# Substitutions in a nanobody against a Hyphomicrobiales DNA-binding protein

The starting design is a 119-residue nanobody (VHH) that lies against a DNA-binding protein from Hyphomicrobiales, mainly through CDR2 and CDR3. All structures and binding outcomes here are computed, and none has been tested by experiment.

Target sequence: MQTIADIFDAFGGSSAVARVLGVGASTASEMKRRGNIPPKYWMGIVEGAKRLDLPGVTYEALAKIHAGAVGGAPGAVSDQAPEASEAAQ

Starting binder: QVQLVESGGGLVQPGGSLRLSCAASGSIFIFNAMGWYRQAPGEQRESVASMFRKGTTNYADSVKGRFTISRDNAKNTVALQMNSLKPEDTAVYYCHALDREGLSSTKYWGQGTQVTVSS

In silico complex, binder last:
């Protein structure tokens, strides 16, 4: 998990995240568009991922993604296989 | 109904490579996730690598940079390229698929393939 879009892919899209968090569809879409999940939703994300058995959706992943966003880092490429990322969303 | 079939396990020396493959049959939809778990003797089953529908990957920290997951959603197949293998990678490797319906999910497991890394 490297971006907020990656978290959304794990859940199956913005509508799925909205249902998991109990928020409006526009609220979830805006999180994805901004690349930011406010910390008040992190517990709902992690607990939802545990219930759905989604690997890699953890407090550590959320913290690393948000810490990494400060630098505006360019996309990295793994030397083994193409990295598939929805970061532009 | 849904059947996951693994292949590619075996015995290899430390530093060697193996490629695991898994094919899903009996499914009419693209899984939300496909990937690999492993279980060593006396340990709990752990996630090794996963790929979600749009290509998002997740790796266990112990395999990052050495293992590469790839997936063909059209064929419901997943592969794991395992490089620079270590004795600690010795385990039964299970193909895993996850299908999500509403607020719940259905898990599918292969029968497992043994990977042994030993001199």
């Amino acid at each position: 998990m490297q971006t907020i879009a990656d978290i959304f892919d794990a859940f199956g899209g913005s509508s799925a995240v909205a249902r998991v968090l109990g928020v409006g569809a526009s609220t979830a879409s805006e999180m994805k568009r901004r690349g930011n999940i406010p910390p008040k939703y992190w517990m709902g994300i992690v607990e939802g991922a545990k219930r759905l058995d989604l690997p890699g959706v953890t407090y550590e992943a959320l913290a690393k993604i948000h810490a990494g966003a400060v630098g505006g880092a360019p996309g990295a490429v793994s030397d083994q296989a193409p990295e598939a990322s929805e970061a532009a969303q | 109904q849904v059947q996951l079939v693994e292949s590619g396990g075996g015995l290899v020396q430390p530093g060697g490579s193996l490629r695991l493959s898994c094919a899903a049959s009996g499914s009419i939809f693209i899984f939300n996730a496909m990937g690999w778990y492993r279980q060593a003797p006396g340990e709990q089953r752990e996630s090794v690598a996963s790929m979600f529908r749009k290509g998002t990957t997740n790796y266990a920290d112990s395999v990052k940079g050495r293992f590469t997951i790839s997936r063909d959603n059209a064929k419901n197949t997943v592969a794991l390229q395992m490089n620079s293998l270590k004795p600690e990678d010795t385990a039964v490797y299970y193909c895993h698929a996850l299908d999500r319906e509403g607020l719940s999910s259905t898990k599918y497991w292969g029968q497992g393939t043994q990977v042994t890394v030993s001199s």

Numbering is sequential along each chain and follows no antibody scheme. Binder CDR2 covers target M1, helical D6, D9 and A10, and loop residue P55, while binder N32 in CDR1 hydrogen-bonds to the A10 backbone. CDR3 reaches target F11, R19, V20 and L52, and binder K107 forms a salt bridge with target D53.

## 1. K54L

Binder K54, in CDR2, packs against target D9 and hydrogen-bonds to it through its backbone, but also lies near the positive charge of target K32. Predicted binding improves with leucine, and the substitution is carried forward. Leucine keeps both interactions with D9, so relief of charge repulsion without loss of packing probably contributes.

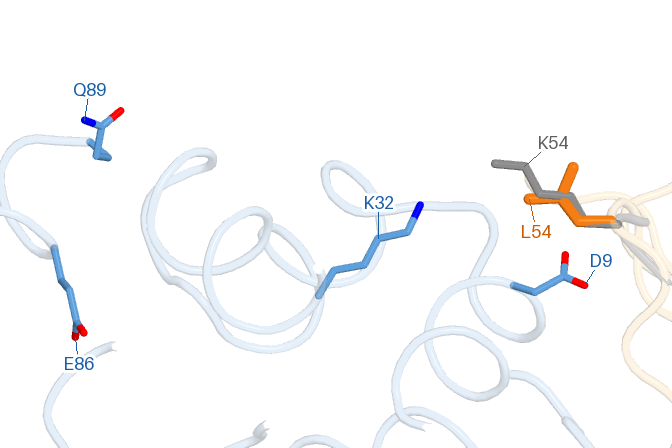
K54L with target D9, K32, E86 and Q89, showing the old side chain in gray, the new one in orange and target residues in blue. In every panel, a dashed line is a polar contact in that particular model; the text goes by what most predictions agree on, which may be fewer bonds.

## 2. F52I

Isoleucine replaces binder F52, a CDR2 residue resting on target M1, D9, A10 and P55. This candidate is predicted to fall far short of the best design so far. It has no reliable pose, perhaps because a shorter, branched side chain cannot cover the same surface as a flat ring.

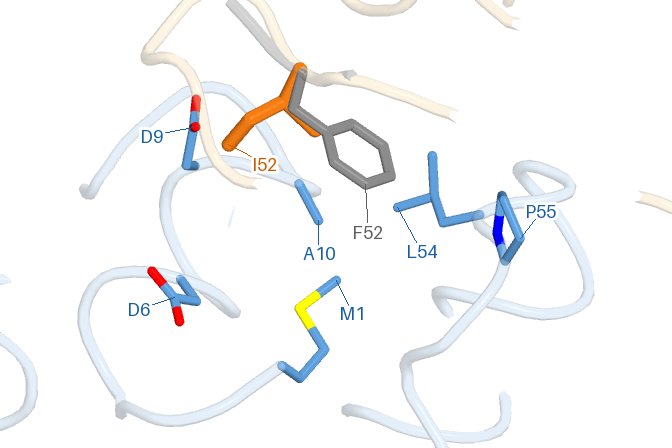
F52I laid onto the earlier design's pose, with target M1, D9, A10 and P55.

## 3. L98Y

Binder L98, in CDR3, only grazes target L52, D53 and L54. Modelling places the tyrosine candidate below the best design so far. The ring packs on target L54, but binder N32 loses its hydrogen bond to target A10, suggesting that the added bulk shifts the fit nearby.

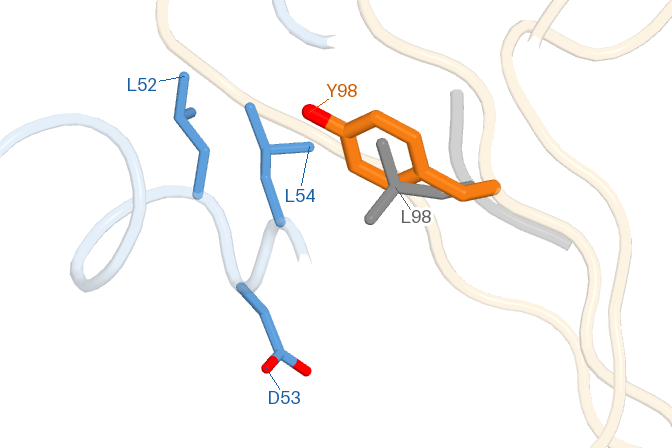
L98Y with target L52, D53 and L54.

## 4. F52Q

Glutamine replaces the binder ring that covers target M1, D9, A10 and P55. Predicted binding is much lower, and the binder cannot be placed with confidence. A flexible polar amide is probably a poor match for this largely nonpolar patch.

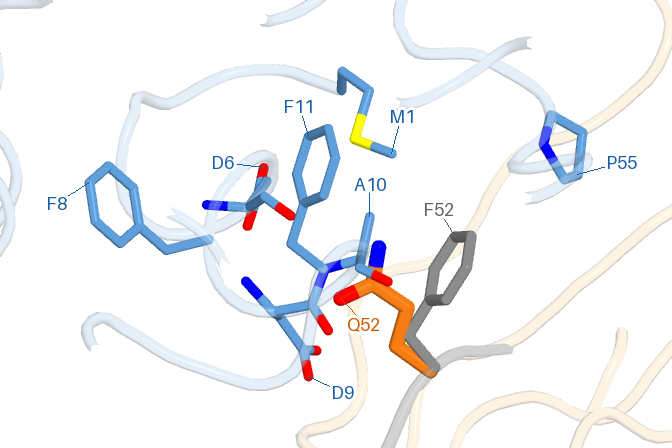
F52Q laid onto the earlier design's pose, with target M1, D9, A10 and P55.

## 5. F52G

Glycine removes the side chain with which binder F52 meets target M1, D9, A10 and P55. The calculation suggests far poorer binding, with no dependable pose. Losing the ring probably leaves a gap and may also loosen CDR2.

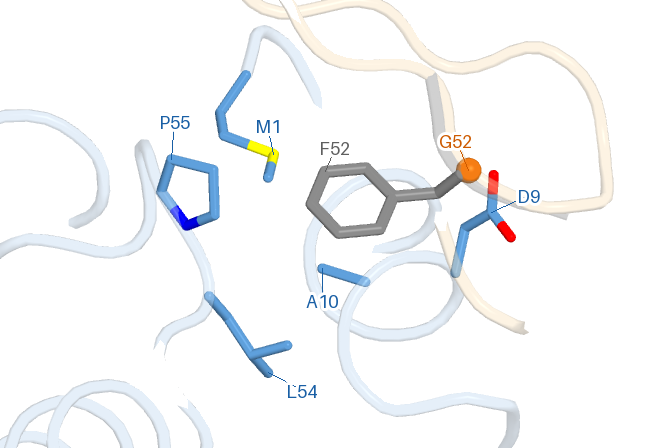
F52G laid onto the earlier design's pose, with target M1, D9, A10 and P55.

## 6. S104F

Binder S104, in CDR3, makes only slight contact with target L52. The phenylalanine candidate's predicted affinity is about the same, and serine stays. The ring also just brushes L52, so its extra hydrophobic surface seems to go unused.

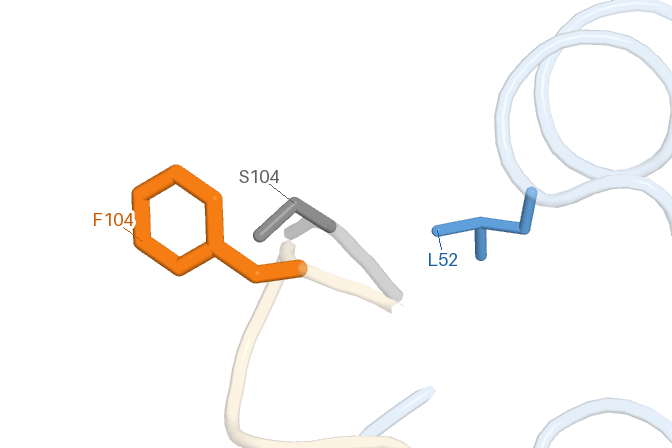
S104F with target L52.

## 7. F52W

Tryptophan puts a larger aromatic group where binder F52 lies on target M1, D9, A10 and P55. Predicted binding drops sharply, and no convincing pose emerges. Aromatic character alone is not enough, and the fused rings may be too wide for the site.

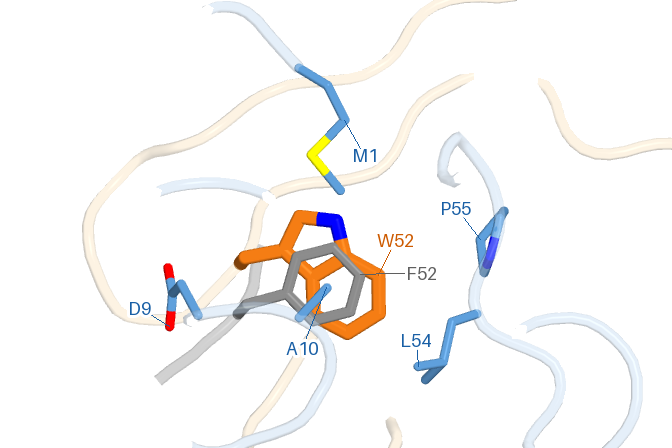
F52W with target M1, D9, A10 and P55.

## 8. R100K

In the best design so far, binder R100 in CDR3 hydrogen-bonds to the backbone of target F11 and packs on target L52. The lysine candidate is predicted to perform similarly and is not adopted. Lysine keeps both interactions and also packs on F11, so arginine's guanidinium group appears dispensable.

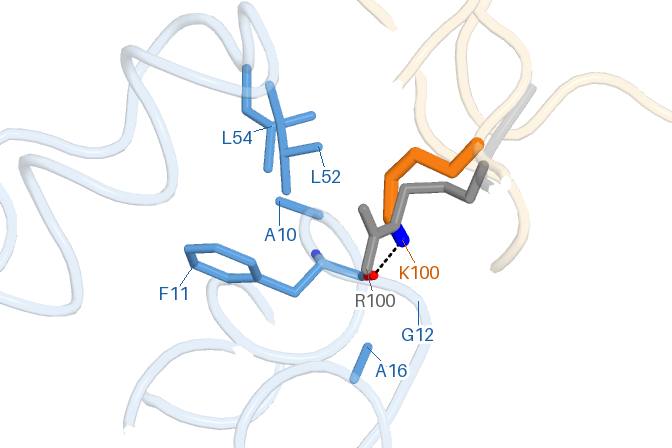
R100K with target F11 and L52.

## 9. N32V

Binder N32 ties CDR1 to the backbone of target A10 with a hydrogen bond. Modelling ranks the valine candidate below the best design so far. Valine's side chain cannot make that bond and scarcely reaches A10, so it probably gives up a polar contact for little packing.

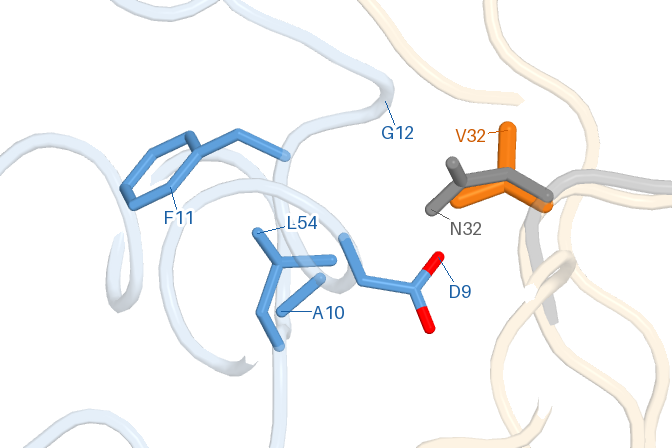
N32V with target A10 and its neighbours D9 and F11.

## 10. F52K

Lysine brings a positive charge to the spot where binder F52 contacts target M1, D9, A10 and P55. Computed binding is far lower, and the pose is uncertain. Any attraction to the acidic D9 seems unable to make up for the missing ring.

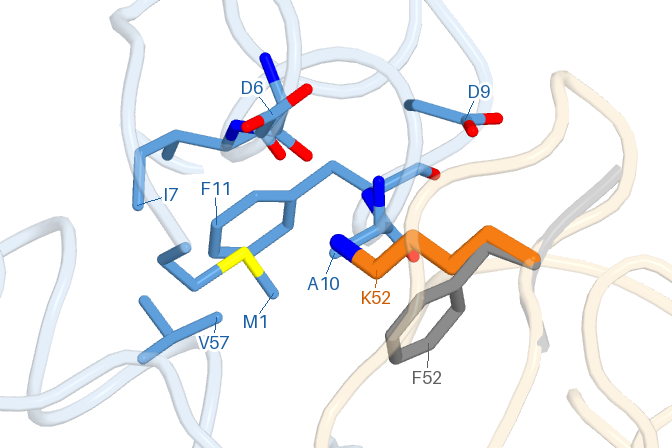
F52K laid onto the earlier design's pose, with target M1, D6, D9 and A10.

## 11. L54N

Binder L54 packs on target D9 and bonds to it through its backbone. With asparagine, the prediction points to much poorer binding and yields no trustworthy pose. Asparagine is uncharged too, so charge removal cannot be the whole story at this position. The nonpolar carbons that leucine and lysine both offer may matter.

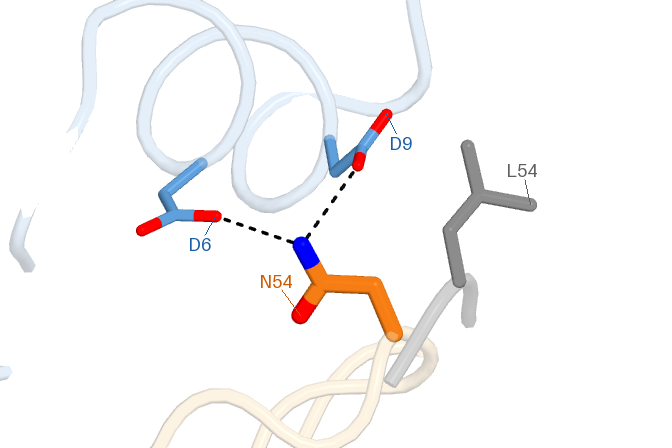
L54N with target D6 and D9.

## 12. N32H

Histidine, another hydrogen-bond donor, replaces the binder asparagine that bonds to the backbone of target A10. Predicted affinity decreases. The bond survives, so the contacts do not explain the loss. Taken with N32V, this suggests that asparagine's size and shape count as well as its bonding.

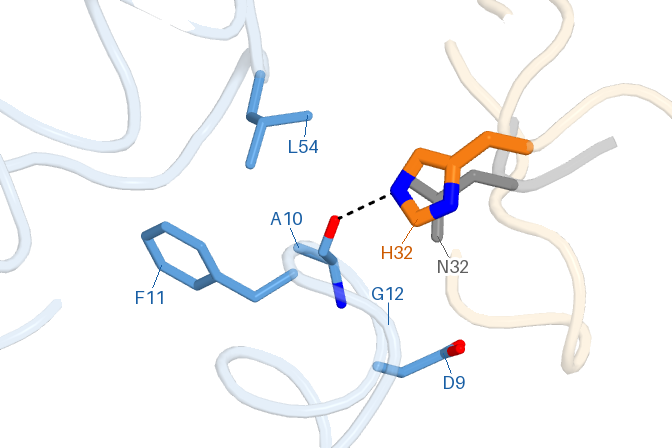
N32H with target D9, A10 and F11.

## 13. R53F

Binder R53, in CDR2, is only marginally in contact with target D9. Predicted binding is reduced with phenylalanine. The new residue's backbone hydrogen-bonds to D9, but binder N32 loses its bond to target A10. As with L98Y, a local gain may cost a more useful contact elsewhere.

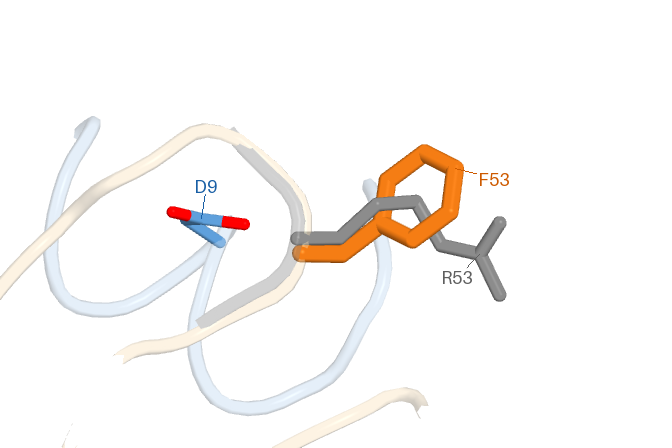
R53F with target D9.

## 14. T56L

Binder T56, in CDR2, packs on target M1, D6 and D9, hydrogen-bonds to both aspartates and also bonds to D9 through its backbone. The leucine candidate is predicted to do far worse than the best design so far, and its placement is unreliable. Leucine is larger and has no hydroxyl, which probably suits the acidic pair poorly.

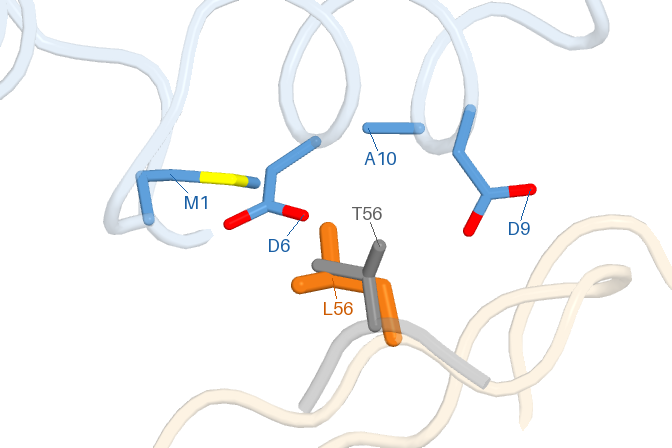
T56L with target M1, D6 and D9.

## 15. F52Y

Tyrosine adds a hydroxyl to the binder ring lying on target M1, D9, A10 and P55. Modelling places this candidate above the best design so far, and it is carried forward with K54L. The ring packs on target M1, D9, A10 and L54, and the residue now hydrogen-bonds to the backbone of target P55. Binder framework residue S47 also comes to rest on P55. Tyrosine probably succeeds by preserving the ring's shape while adding a polar anchor.

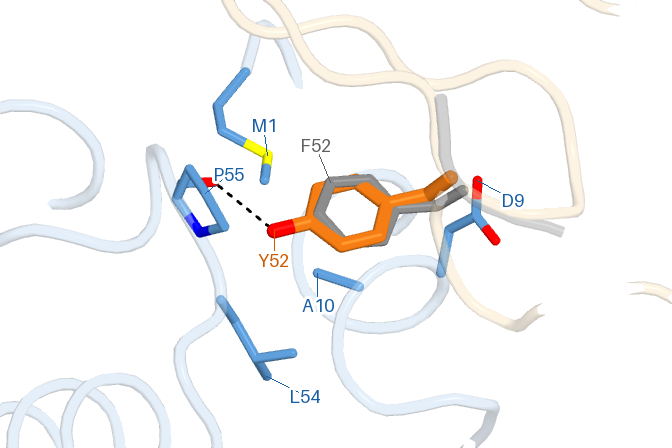
F52Y with target M1, D9, A10, L54 and P55.

## 16. S105K

In the best design so far, binder S105 in CDR3 touches target L52 only lightly. Predicted binding is lower with lysine. It packs on target L52 and D53 but forms no salt bridge with the aspartate. The added contacts leave the decline unexplained.

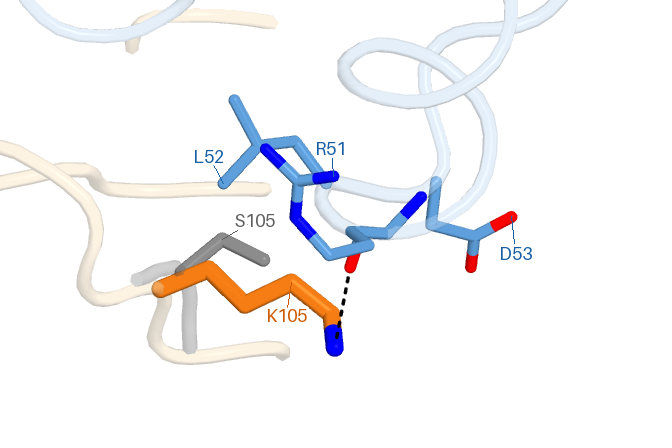
S105K with target R51, L52 and D53.

## 17. R100L

At this stage, binder R100 meets the target through a hydrogen bond to the F11 backbone. The calculation suggests better binding with leucine, which is kept alongside K54L and F52Y. The bond is gone, but leucine packs on target F11 and L52, and binder L98 now packs on target L54. Lysine touched F11 and L52 in an earlier design without benefit, so a compact, uncharged side chain seems to suit this hydrophobic patch better.

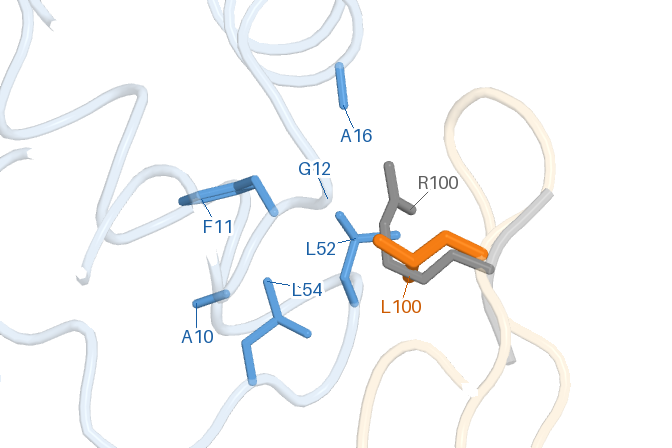
R100L with target F11, L52 and L54.

## 18. T56N

Asparagine replaces the binder threonine that packs on target M1, D6 and D9 and hydrogen-bonds to both aspartates. Predicted affinity falls steeply. Asparagine still rests on M1 and D6 but makes none of those bonds. Binder Y52 and G55 also lose their contacts with target D9, and binder L98 no longer packs on target L54. Polarity alone appears insufficient, and threonine's precisely placed hydroxyl may steady the wider interface.

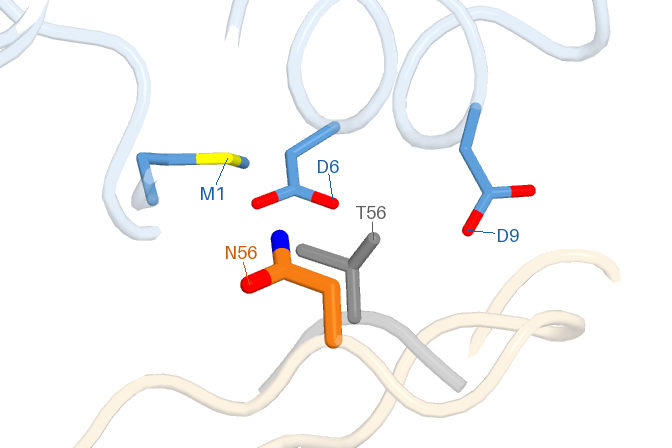
T56N with target M1, D6 and D9.

## The final design

The best design overall is candidate 17, carrying K54L, F52Y and R100L. It is predicted to bind far better than the starting design, with a confidently modelled interface.

Final binder: QVQLVESGGGLVQPGGSLRLSCAASGSIFIFNAMGWYRQAPGEQRESVASMYRLGTTNYADSVKGRFTISRDNAKNTVALQMNSLKPEDTAVYYCHALDLEGLSSTKYWGQGTQVTVSS

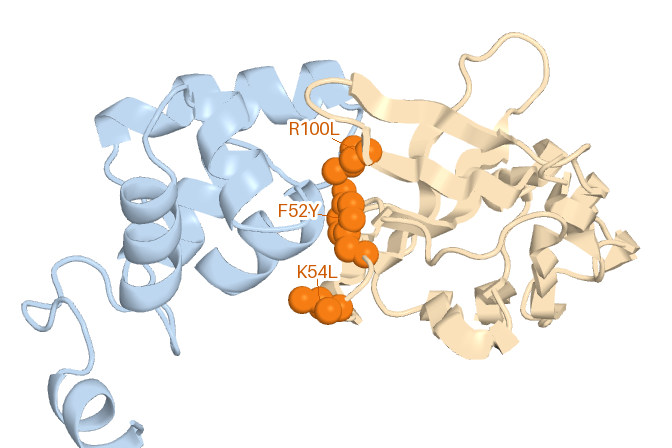
The final complex, with the target in pale blue, the binder in pale orange and the side chains that differ from the start as orange spheres.

## What this target wants

The predictions favor a closely fitted CDR2 around target D9. Binder position 52 needs a single aromatic ring over target M1, D9 and A10, preferably tyrosine, which can bond to the P55 backbone. Position 56 favors threonine against target D6 and D9. Position 54 does best with leucine, and the backbone of binder residues 54 to 56 also bonds to D9.

Beyond CDR2, the models prefer asparagine at binder position 32, bonded to the target A10 backbone, and leucine at 100, against target F11 and L52. The final design also retains binder L103 on target R19 and V20 and the salt bridge from binder K107 to target D53, though neither position was varied.

The largest predicted losses come from non-aromatic residues or tryptophan at binder position 52, asparagine at 54, and leucine or asparagine at 56. Aromatics at 53 or 98 and lysine at 105 are also best avoided, since each adds contact yet lowers predicted binding.